# A Nanobody Against a Bacterial Plasmid Stabilization Protein

A tyrosine on a helix sat at the middle of the binding site, with small hydrophobic residues toward one end and a pair of glutamates toward the other. It belonged to the target, a bacterial plasmid stabilization protein, and the binder facing it was a nanobody (VHH). All structures and binding outcomes described here were computed, and none was measured.

Target sequence: MGVVRKREAARRDLVAHFVYLAEEAGLDTADGFLKSAESTFTDLSLQPYSGTLVVSSLPELQGIRRWRVRDFENWLIFYLPTQNGVSIIRVLHATQDWWSLLSVTD

Starting nanobody: QVQLQESGGGLVQAGGSLRLSCTTSGFTSSILVVSWFRQAPGEEREFVGRIYVIYGTVRYADSVKGRFTISRDNAKNTFYLQMNSLKTEDTAVYYCAASKGLRPPDYWGQGTQVTVSS

This is the structural model for those sequences.
Amino acid sequence: MGVVRKREAARRDLVAHFVYLAEEAGLDTADGFLKSAESTFTDLSLQPYSGTLVVSSLPELQGIRRWRVRDFENWLIFYLPTQNGVSIIRVLHATQDWWSLLSVTD
Amino acid sequence: QVQLQESGGGLVQAGGSLRLSCTTSGFTSSILVVSWFRQAPGEEREFVGRIYVIYGTVRYADSVKGRFTISRDNAKNTFYLQMNSLKTEDTAVYYCAASKGLRPPDYWGQGTQVTVSS
């Protein structure tokens, strides 16, 4: 059984994306995004090493991985595997400068 | 906490241009959208355009599309409304507003008058 924990920044990210999608594509699409994100978090909690390793210069982000939100392929999940599942660090749109936000070195 | 101050309003001849500024203070990461509205005397407040802070995407009301442009400065504390090809119908008090979630906006500036003469 996988455990999904979301950090405060990831929760704020989800709200921001929900607001954008609700206003631009409608509430059904925004709800679909949240459902897909939660389903994807659950999938990752069961297979925590499935995501692509991201190399960051920040010590607290060592081992961080990325994965796409199912059915919302331009939204990226950045997470750390944990003993019992995953810790969701950020959920960022591909057009955001996530490279700089996460201090990616490669 | 969040404070917005509009500036740059004034009198301009039809066909002219004017640039409004919205200077922000107390701006937090919880602010998701910055919008411009306008209100003529006796009219309801009308949406002009918005910028999604995270995405940088801008949307405009049909009445101003192609003539108005919203942007943000590099320091990220000032938002602009560039108004070109102004018409007398654009005469109004212009407000900037900030939103933490779905509509309506949570914070409003005090407004700046734009008057377009024929």
């Amino acid at each position: 059984m996988g455990v999904v924990r979301k950090r405060e920044a990831a929760r704020r990210d989800l709200v921001a994306h929900f607001v954008y999608l609700a206003e631009e594509a409608g509430l059904d699409t925004a709800d679909g995004f949240l459902k897909s994100a939660e389903s994807t978090f659950t999938d990752l909690s069961l297979q925590p090493y499935s995501g692509t390793l991201v190399v960051s210069s920040l010590p607290e982000l060592q081992g961080i991985r990325r994965w796409r939100v199912r059915d919302f392929e331009n939204w990226l999940i950045f997470y750390l595997p944990t003993q019992n599942g995953v810790s969701i660090i950020r959920v960022l749109h591909a057009t955001q400068d996530w490279w700089s936000l996460l201090s990616v070195t490669d | 906490q969040v404070q917005l101050q509009e500036s740059g309003g004034g009198l301009v001849q039809a066909g002219g241009s004017l640039r409004l500024s919205c200077t922000t203070s107390g701006f937090t990461s919880s602010i998701l959208v910055v919008s411009w509205f306008r209100q003529a005397p006796g009219e309801e407040r009308e949406f002009v355009g918005r910028i999604y802070v995270i995405y940088g995407t801008v949307r405009y009301a049909d009445s101003v599309k192609g003539r108005f442009t919203i942007s943000r400065d590099n320091a990220k504390n000032t938002f602009y409304l560039q108004m070109n090809s102004l018409k007398t119908e654009d005469t109004a008090v212009y407000y900037c507003a900030a939103s933490k979630g779905l509509r309506p906006p949570d914070y409003w500036g005090q407004g700046t008058q734009v008057t377009v003469s024929s």

Numbering runs sequentially along each chain, without an antibody scheme. In the starting model, the binder's CDR2 loop set Y52, Y55 and T57 around that tyrosine, target Y20, and brought R50 and R59 to the acidic patch of target E23 and E24. Binder L32 in CDR1 and L102 in CDR3 lay against the same helix. Each round tested a substitution on the incumbent, the best design up to that point.

## Round 1: Y55P

Y55P brought a predicted loss in complex formation. Binder Y55 had hydrogen-bonded to target H17 and W75 while resting against H17, Y20 and H93. The variant could not be placed reliably, so its contacts were unknown. Proline lacks both the aromatic ring and the hydroxyl, and it may also have distorted CDR2.

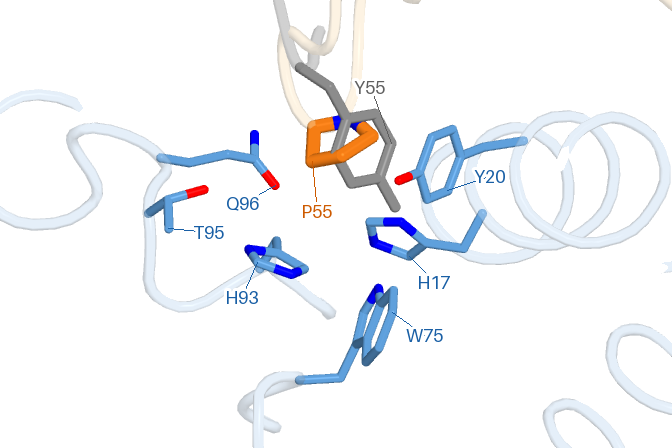
Y55P, with the old side chain in gray, the new one in orange, and target H17, Y20, W75, H93, T95 and Q96 in blue. Only one of the repeated predictions is pictured each time, with dashes for its possible hydrogen bonds; the text counts only contacts that most of the models share.

## Round 2: R59Q

Given R59Q, predicted binding dropped sharply. Binder R59 had lain against target E24 and formed a salt bridge with it, whereas the variant yielded no trustworthy arrangement. Glutamine can hydrogen-bond but is shorter and neutral, so the missing charge pair was a likely cause. The starting design remained the incumbent.

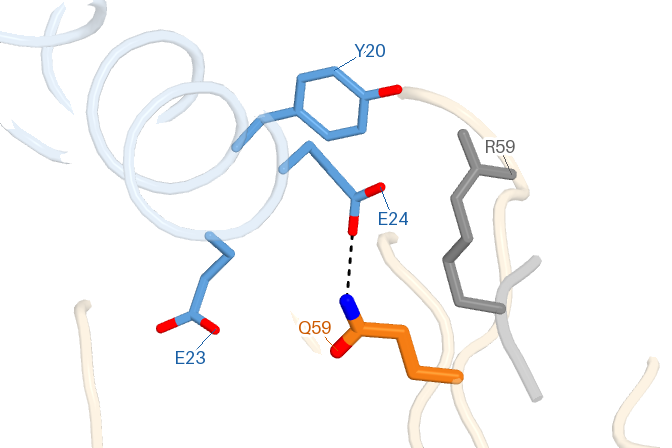
R59Q beside target Y20, E23 and E24.

## Round 3: V33I

With V33I introduced, we saw tighter modelled binding. In CDR1, valine had made no lasting contact with the target, while isoleucine, one carbon larger, just reached target V19. It may have extended the hydrophobic surface, although so faint a contact explained little by itself. V33I was carried forward.

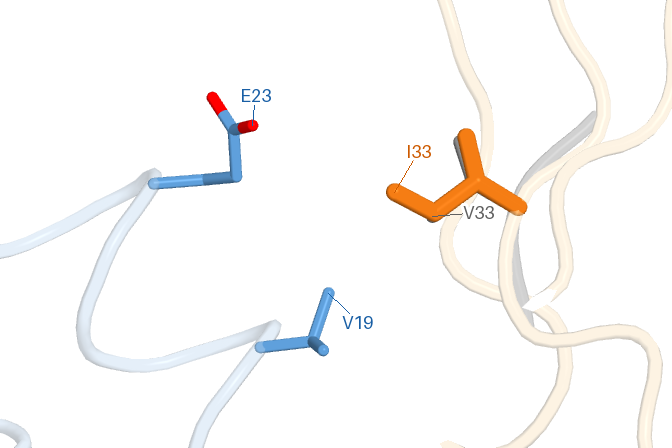
V33I with target V19 and E23.

## Round 4: R50F

For R50F, computed affinity worsened. Binder R50 had formed salt bridges with target E23 and E24 at the start, but only grazed them in the incumbent. Phenylalanine made no stable contact. Binder I54 gained packing against target H17, while binder Y52 and R59 lost theirs against target E23 and E24, respectively. A nonpolar ring probably suited this acidic neighborhood poorly, and arginine stayed.

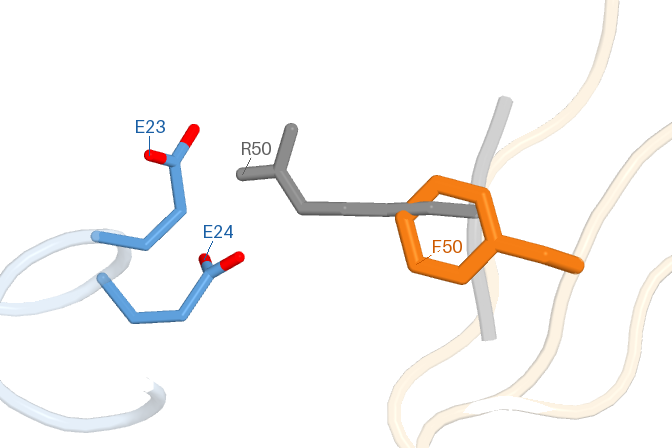
R50F near target E23 and E24.

## Round 5: I54D

I54D registered as a predicted gain in affinity. Isoleucine at this CDR2 position had leaned on target Q96, whereas aspartate formed a salt bridge with target R12. Binder I33 also settled against target V19, while binder Y55 lost packing with target W75 but kept the hydrogen bond. The new charge pair plausibly secured the end of the helix opposite the glutamates. V33I/I54D became the incumbent.

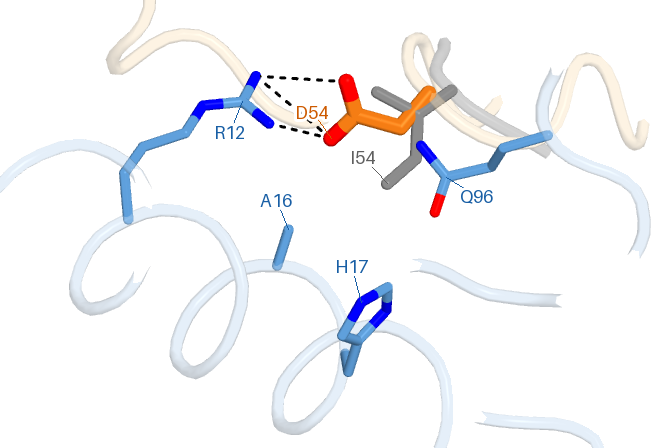
I54D among target R12, A16, H17 and Q96.

## Round 6: L32F

The L32F mutant roughly preserved predicted binding. Binder L32 had covered target V15, A16 and V19. Phenylalanine kept that patch and reached target R12, and a backbone hydrogen bond appeared between binder D54 and target Q96. The additions brought no clear benefit, perhaps because leucine already buried the useful surface. The incumbent kept L32.

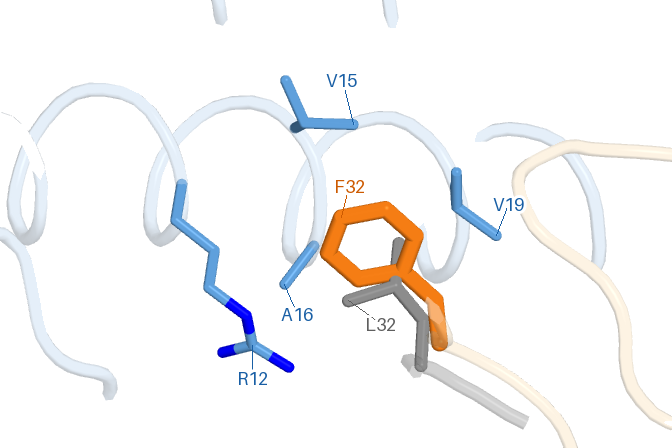
L32F against target R12, V15, A16 and V19.

## Round 7: R59Y

The computed consequence of R59Y was a large loss in binding. The salt bridge to target E24 disappeared, and the nanobody sat differently, with the new tyrosine against target L27. Since both a neutral amide and an aromatic ring had fared badly here, arginine's charge and reach seemed to be what mattered.

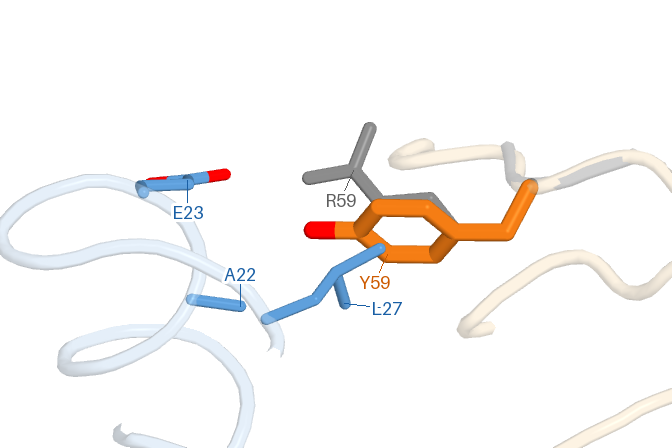
R59Y with target A22, E23 and L27, the old binder superimposed on the new pose.

## Round 8: Y55I

Modelled binding fell steeply with Y55I. Isoleucine found contacts with target A16, H17, Y20 and Q96, but it could not replace tyrosine's hydrogen bonds to target H17 and W75. CDR1 loosened too: binder L32 lost its packing with target V15 and A16, and binder I33 with target V19. Hydrophobic bulk alone appeared insufficient at this position.

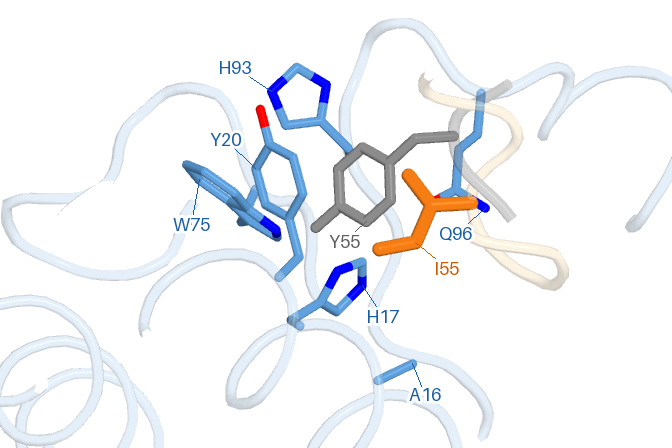
Y55I surrounded by target A16, H17, Y20, W75, H93 and Q96.

## Round 9: Y52R

Introducing Y52R gave much looser predicted binding. Binder Y52 had stretched across target Y20, E23 and E24 and hydrogen-bonded to E24. The variant had no dependable placement from which to read contacts. Arginine might look attractive beside glutamates, but its charge apparently could not make up for the fit of a flat, hydroxyl-bearing ring.

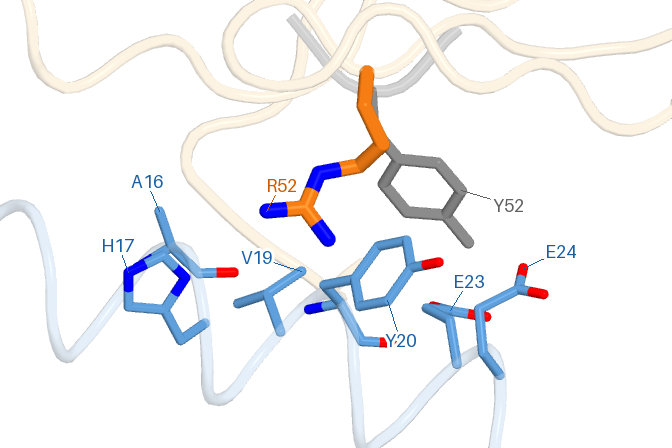
Y52R overlaid on the earlier design's pose, with target A16, H17, V19, Y20, E23 and E24.

## Round 10: L32Y

With L32Y, expected affinity was more or less maintained. Tyrosine kept leucine's contacts with target V15 and A16 but traded V19 for R12. Binder D54 added packing against target A16 and a backbone hydrogen bond with target Q96. As with phenylalanine, there seemed to be room for a ring but no advantage in it, so leucine stayed.

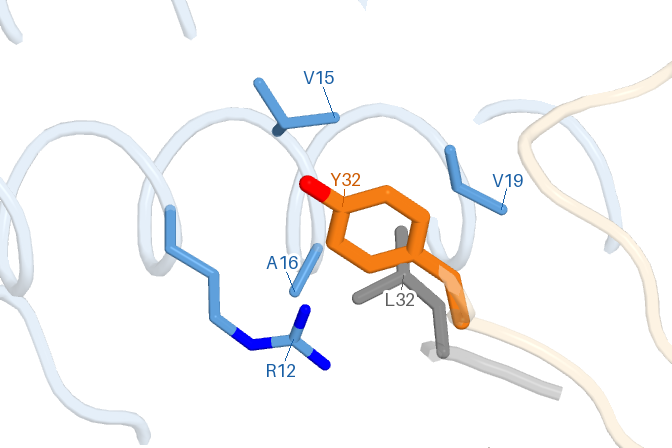
L32Y alongside target R12, V15, A16 and V19.

## Round 11: D54T

D54T was flagged as a predicted affinity loss. The salt bridge to target R12 gave way to glancing contacts with target A16, H17 and Q96. Binder Y55 regained packing with target W75, but binder T57 lost it with target Y20. Aspartate had now outperformed both isoleucine and threonine, which pointed to its negative charge as the useful feature.

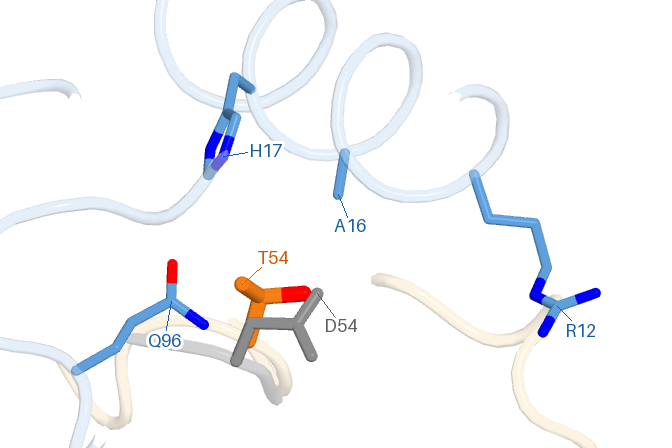
D54T with target R12, A16, H17 and Q96.

## Round 12: R103N

The R103N mutant showed diminished binding in the model. Both the old and new CDR3 side chains only brushed target E23, so the contacts did not explain the result. Longer-range attraction between arginine and the acidic patch was one possibility. The incumbent retained R103.

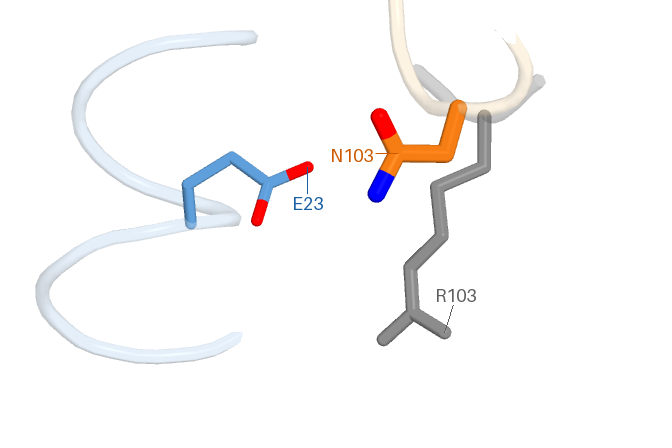
R103N near target E23.

## Round 13: L102V

L102V made little difference to predicted complex formation. Binder L102 had touched target V19, A22 and E23, while the shorter valine held only V19. The outer contacts therefore seemed dispensable, at least with a hydrophobic side chain still in place. Valine offered no improvement and was not adopted.

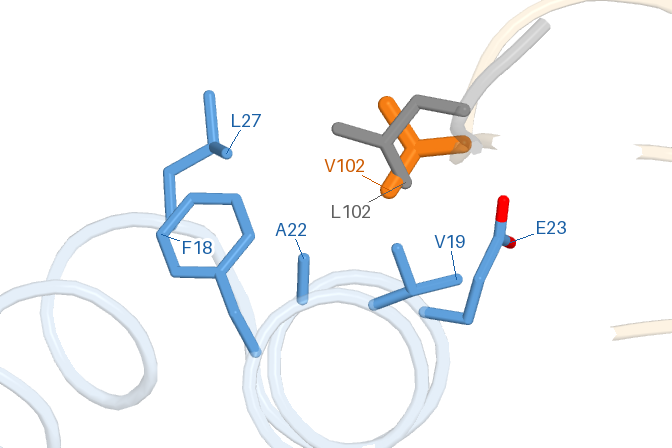
L102V facing target F18, V19, A22, E23 and L27.

## Round 14: G101F

Given G101F, computed binding dropped far below the incumbent's. Binder G101 in CDR3 had skimmed target V19, and the variant's position on the target was too uncertain to interpret. Glycine fits tight spaces and allows unusual backbone angles, so a large ring may have crowded the helix or reshaped the loop.

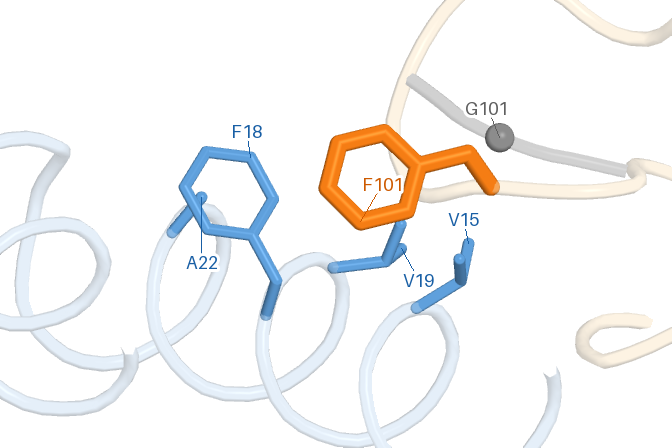
G101F overlaid on the earlier design's pose, with target V15, F18, V19 and A22.

## Round 15: V58T

When V58T was introduced, predicted binding held about steady. Neither residue made lasting contact with the target, although the flanking binder residues T57 and R59 did. Threonine closely matches valine in shape, which probably made the exchange easy to accommodate. The incumbent was unchanged.

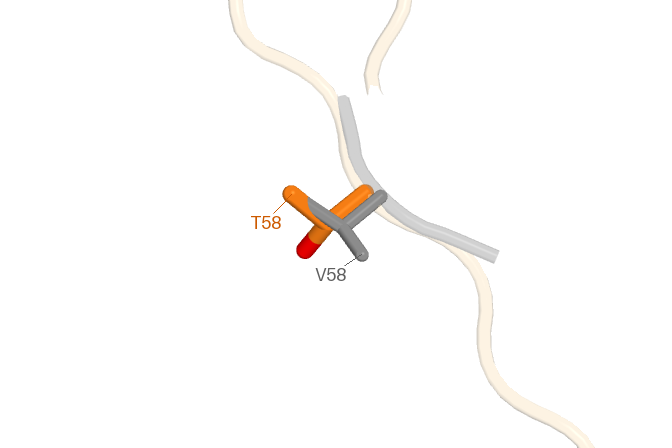
V58T, with no target residue close enough to be drawn.

## Round 16: Y55M

For Y55M, modelled affinity worsened greatly. Methionine still lay against target Y20 and H93, but the hydrogen bonds to target H17 and W75 were gone. Binder L32 lost packing with target V15, as did binder I33 with target V19. Together with proline and isoleucine, this suggested a need for tyrosine's ring and hydroxyl, though no variant separated their contributions.

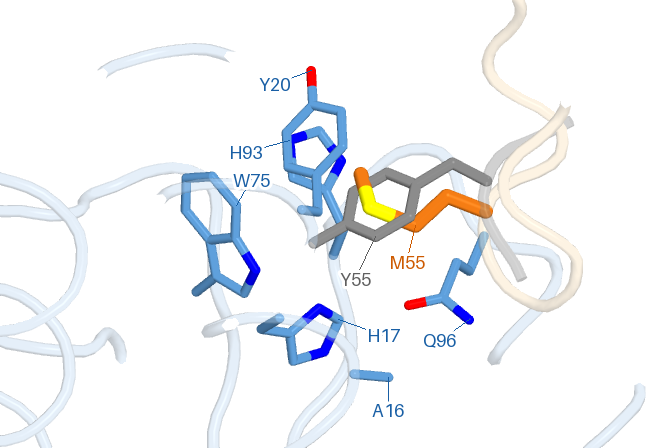
Y55M among target A16, H17, Y20, W75, H93 and Q96.

## Round 17: Y52Q

Y52Q registered as a large predicted loss of affinity. No reliable complex emerged to show what became of tyrosine's contacts with target Y20, E23 and E24. Glutamine, like arginine, can donate a hydrogen bond, so the poor showing of both suggested that the aromatic ring mattered.

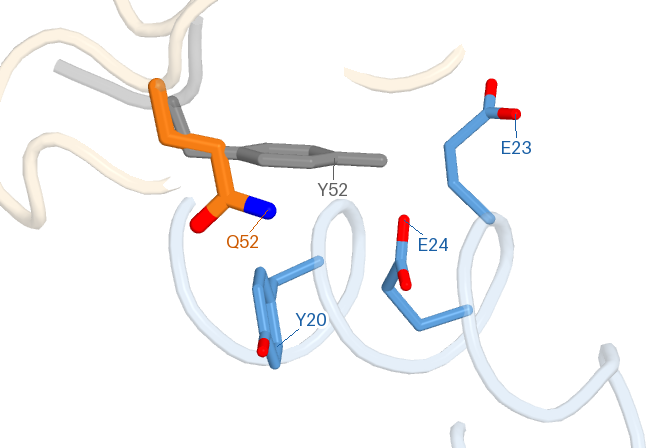
Y52Q overlaid on the earlier design's pose, with target Y20, E23 and E24.

## The best design and what the target wants

The best design of the series was V33I/I54D. Its predicted binding was far better than that of the start, and its interface was modelled with confidence.

Final nanobody: QVQLQESGGGLVQAGGSLRLSCTTSGFTSSILIVSWFRQAPGEEREFVGRIYVDYGTVRYADSVKGRFTISRDNAKNTFYLQMNSLKTEDTAVYYCAASKGLRPPDYWGQGTQVTVSS

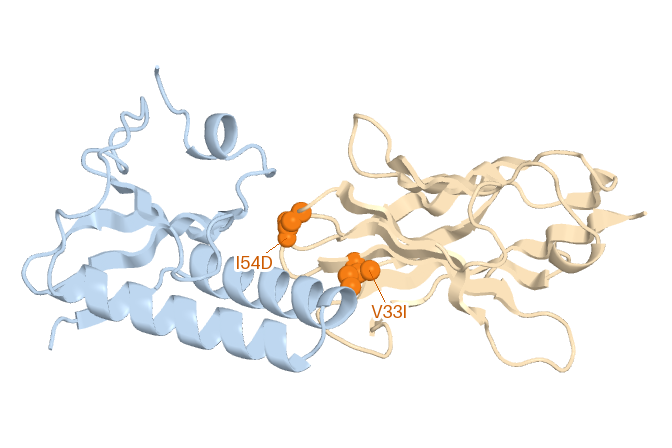
The whole final complex, with the target in pale blue, the binder in pale orange, and the V33I and I54D side chains as orange spheres.

The predictions favored a binder that matched the charge at each end of the target helix. At one end, binder D54 paired with target R12, which also hydrogen-bonded to the backbone of binder S29 and I31. At the other, binder R50 and R59 formed salt bridges with target E24, and arginine was also preferred to asparagine at binder position 103.

Between those ends, the models favored tyrosine at binder positions 52 and 55, each combining packing against target Y20 with hydrogen bonding to nearby residues. The hydrophobic patch around target V19 was more forgiving. Isoleucine did better than valine at binder position 33, while position 32 accepted leucine or an aromatic residue, and position 102 accepted leucine or valine.

The predictions argued against neutralizing the binder's charged interface residues, replacing either central tyrosine with a nonaromatic side chain, or putting a bulky ring in place of binder G101.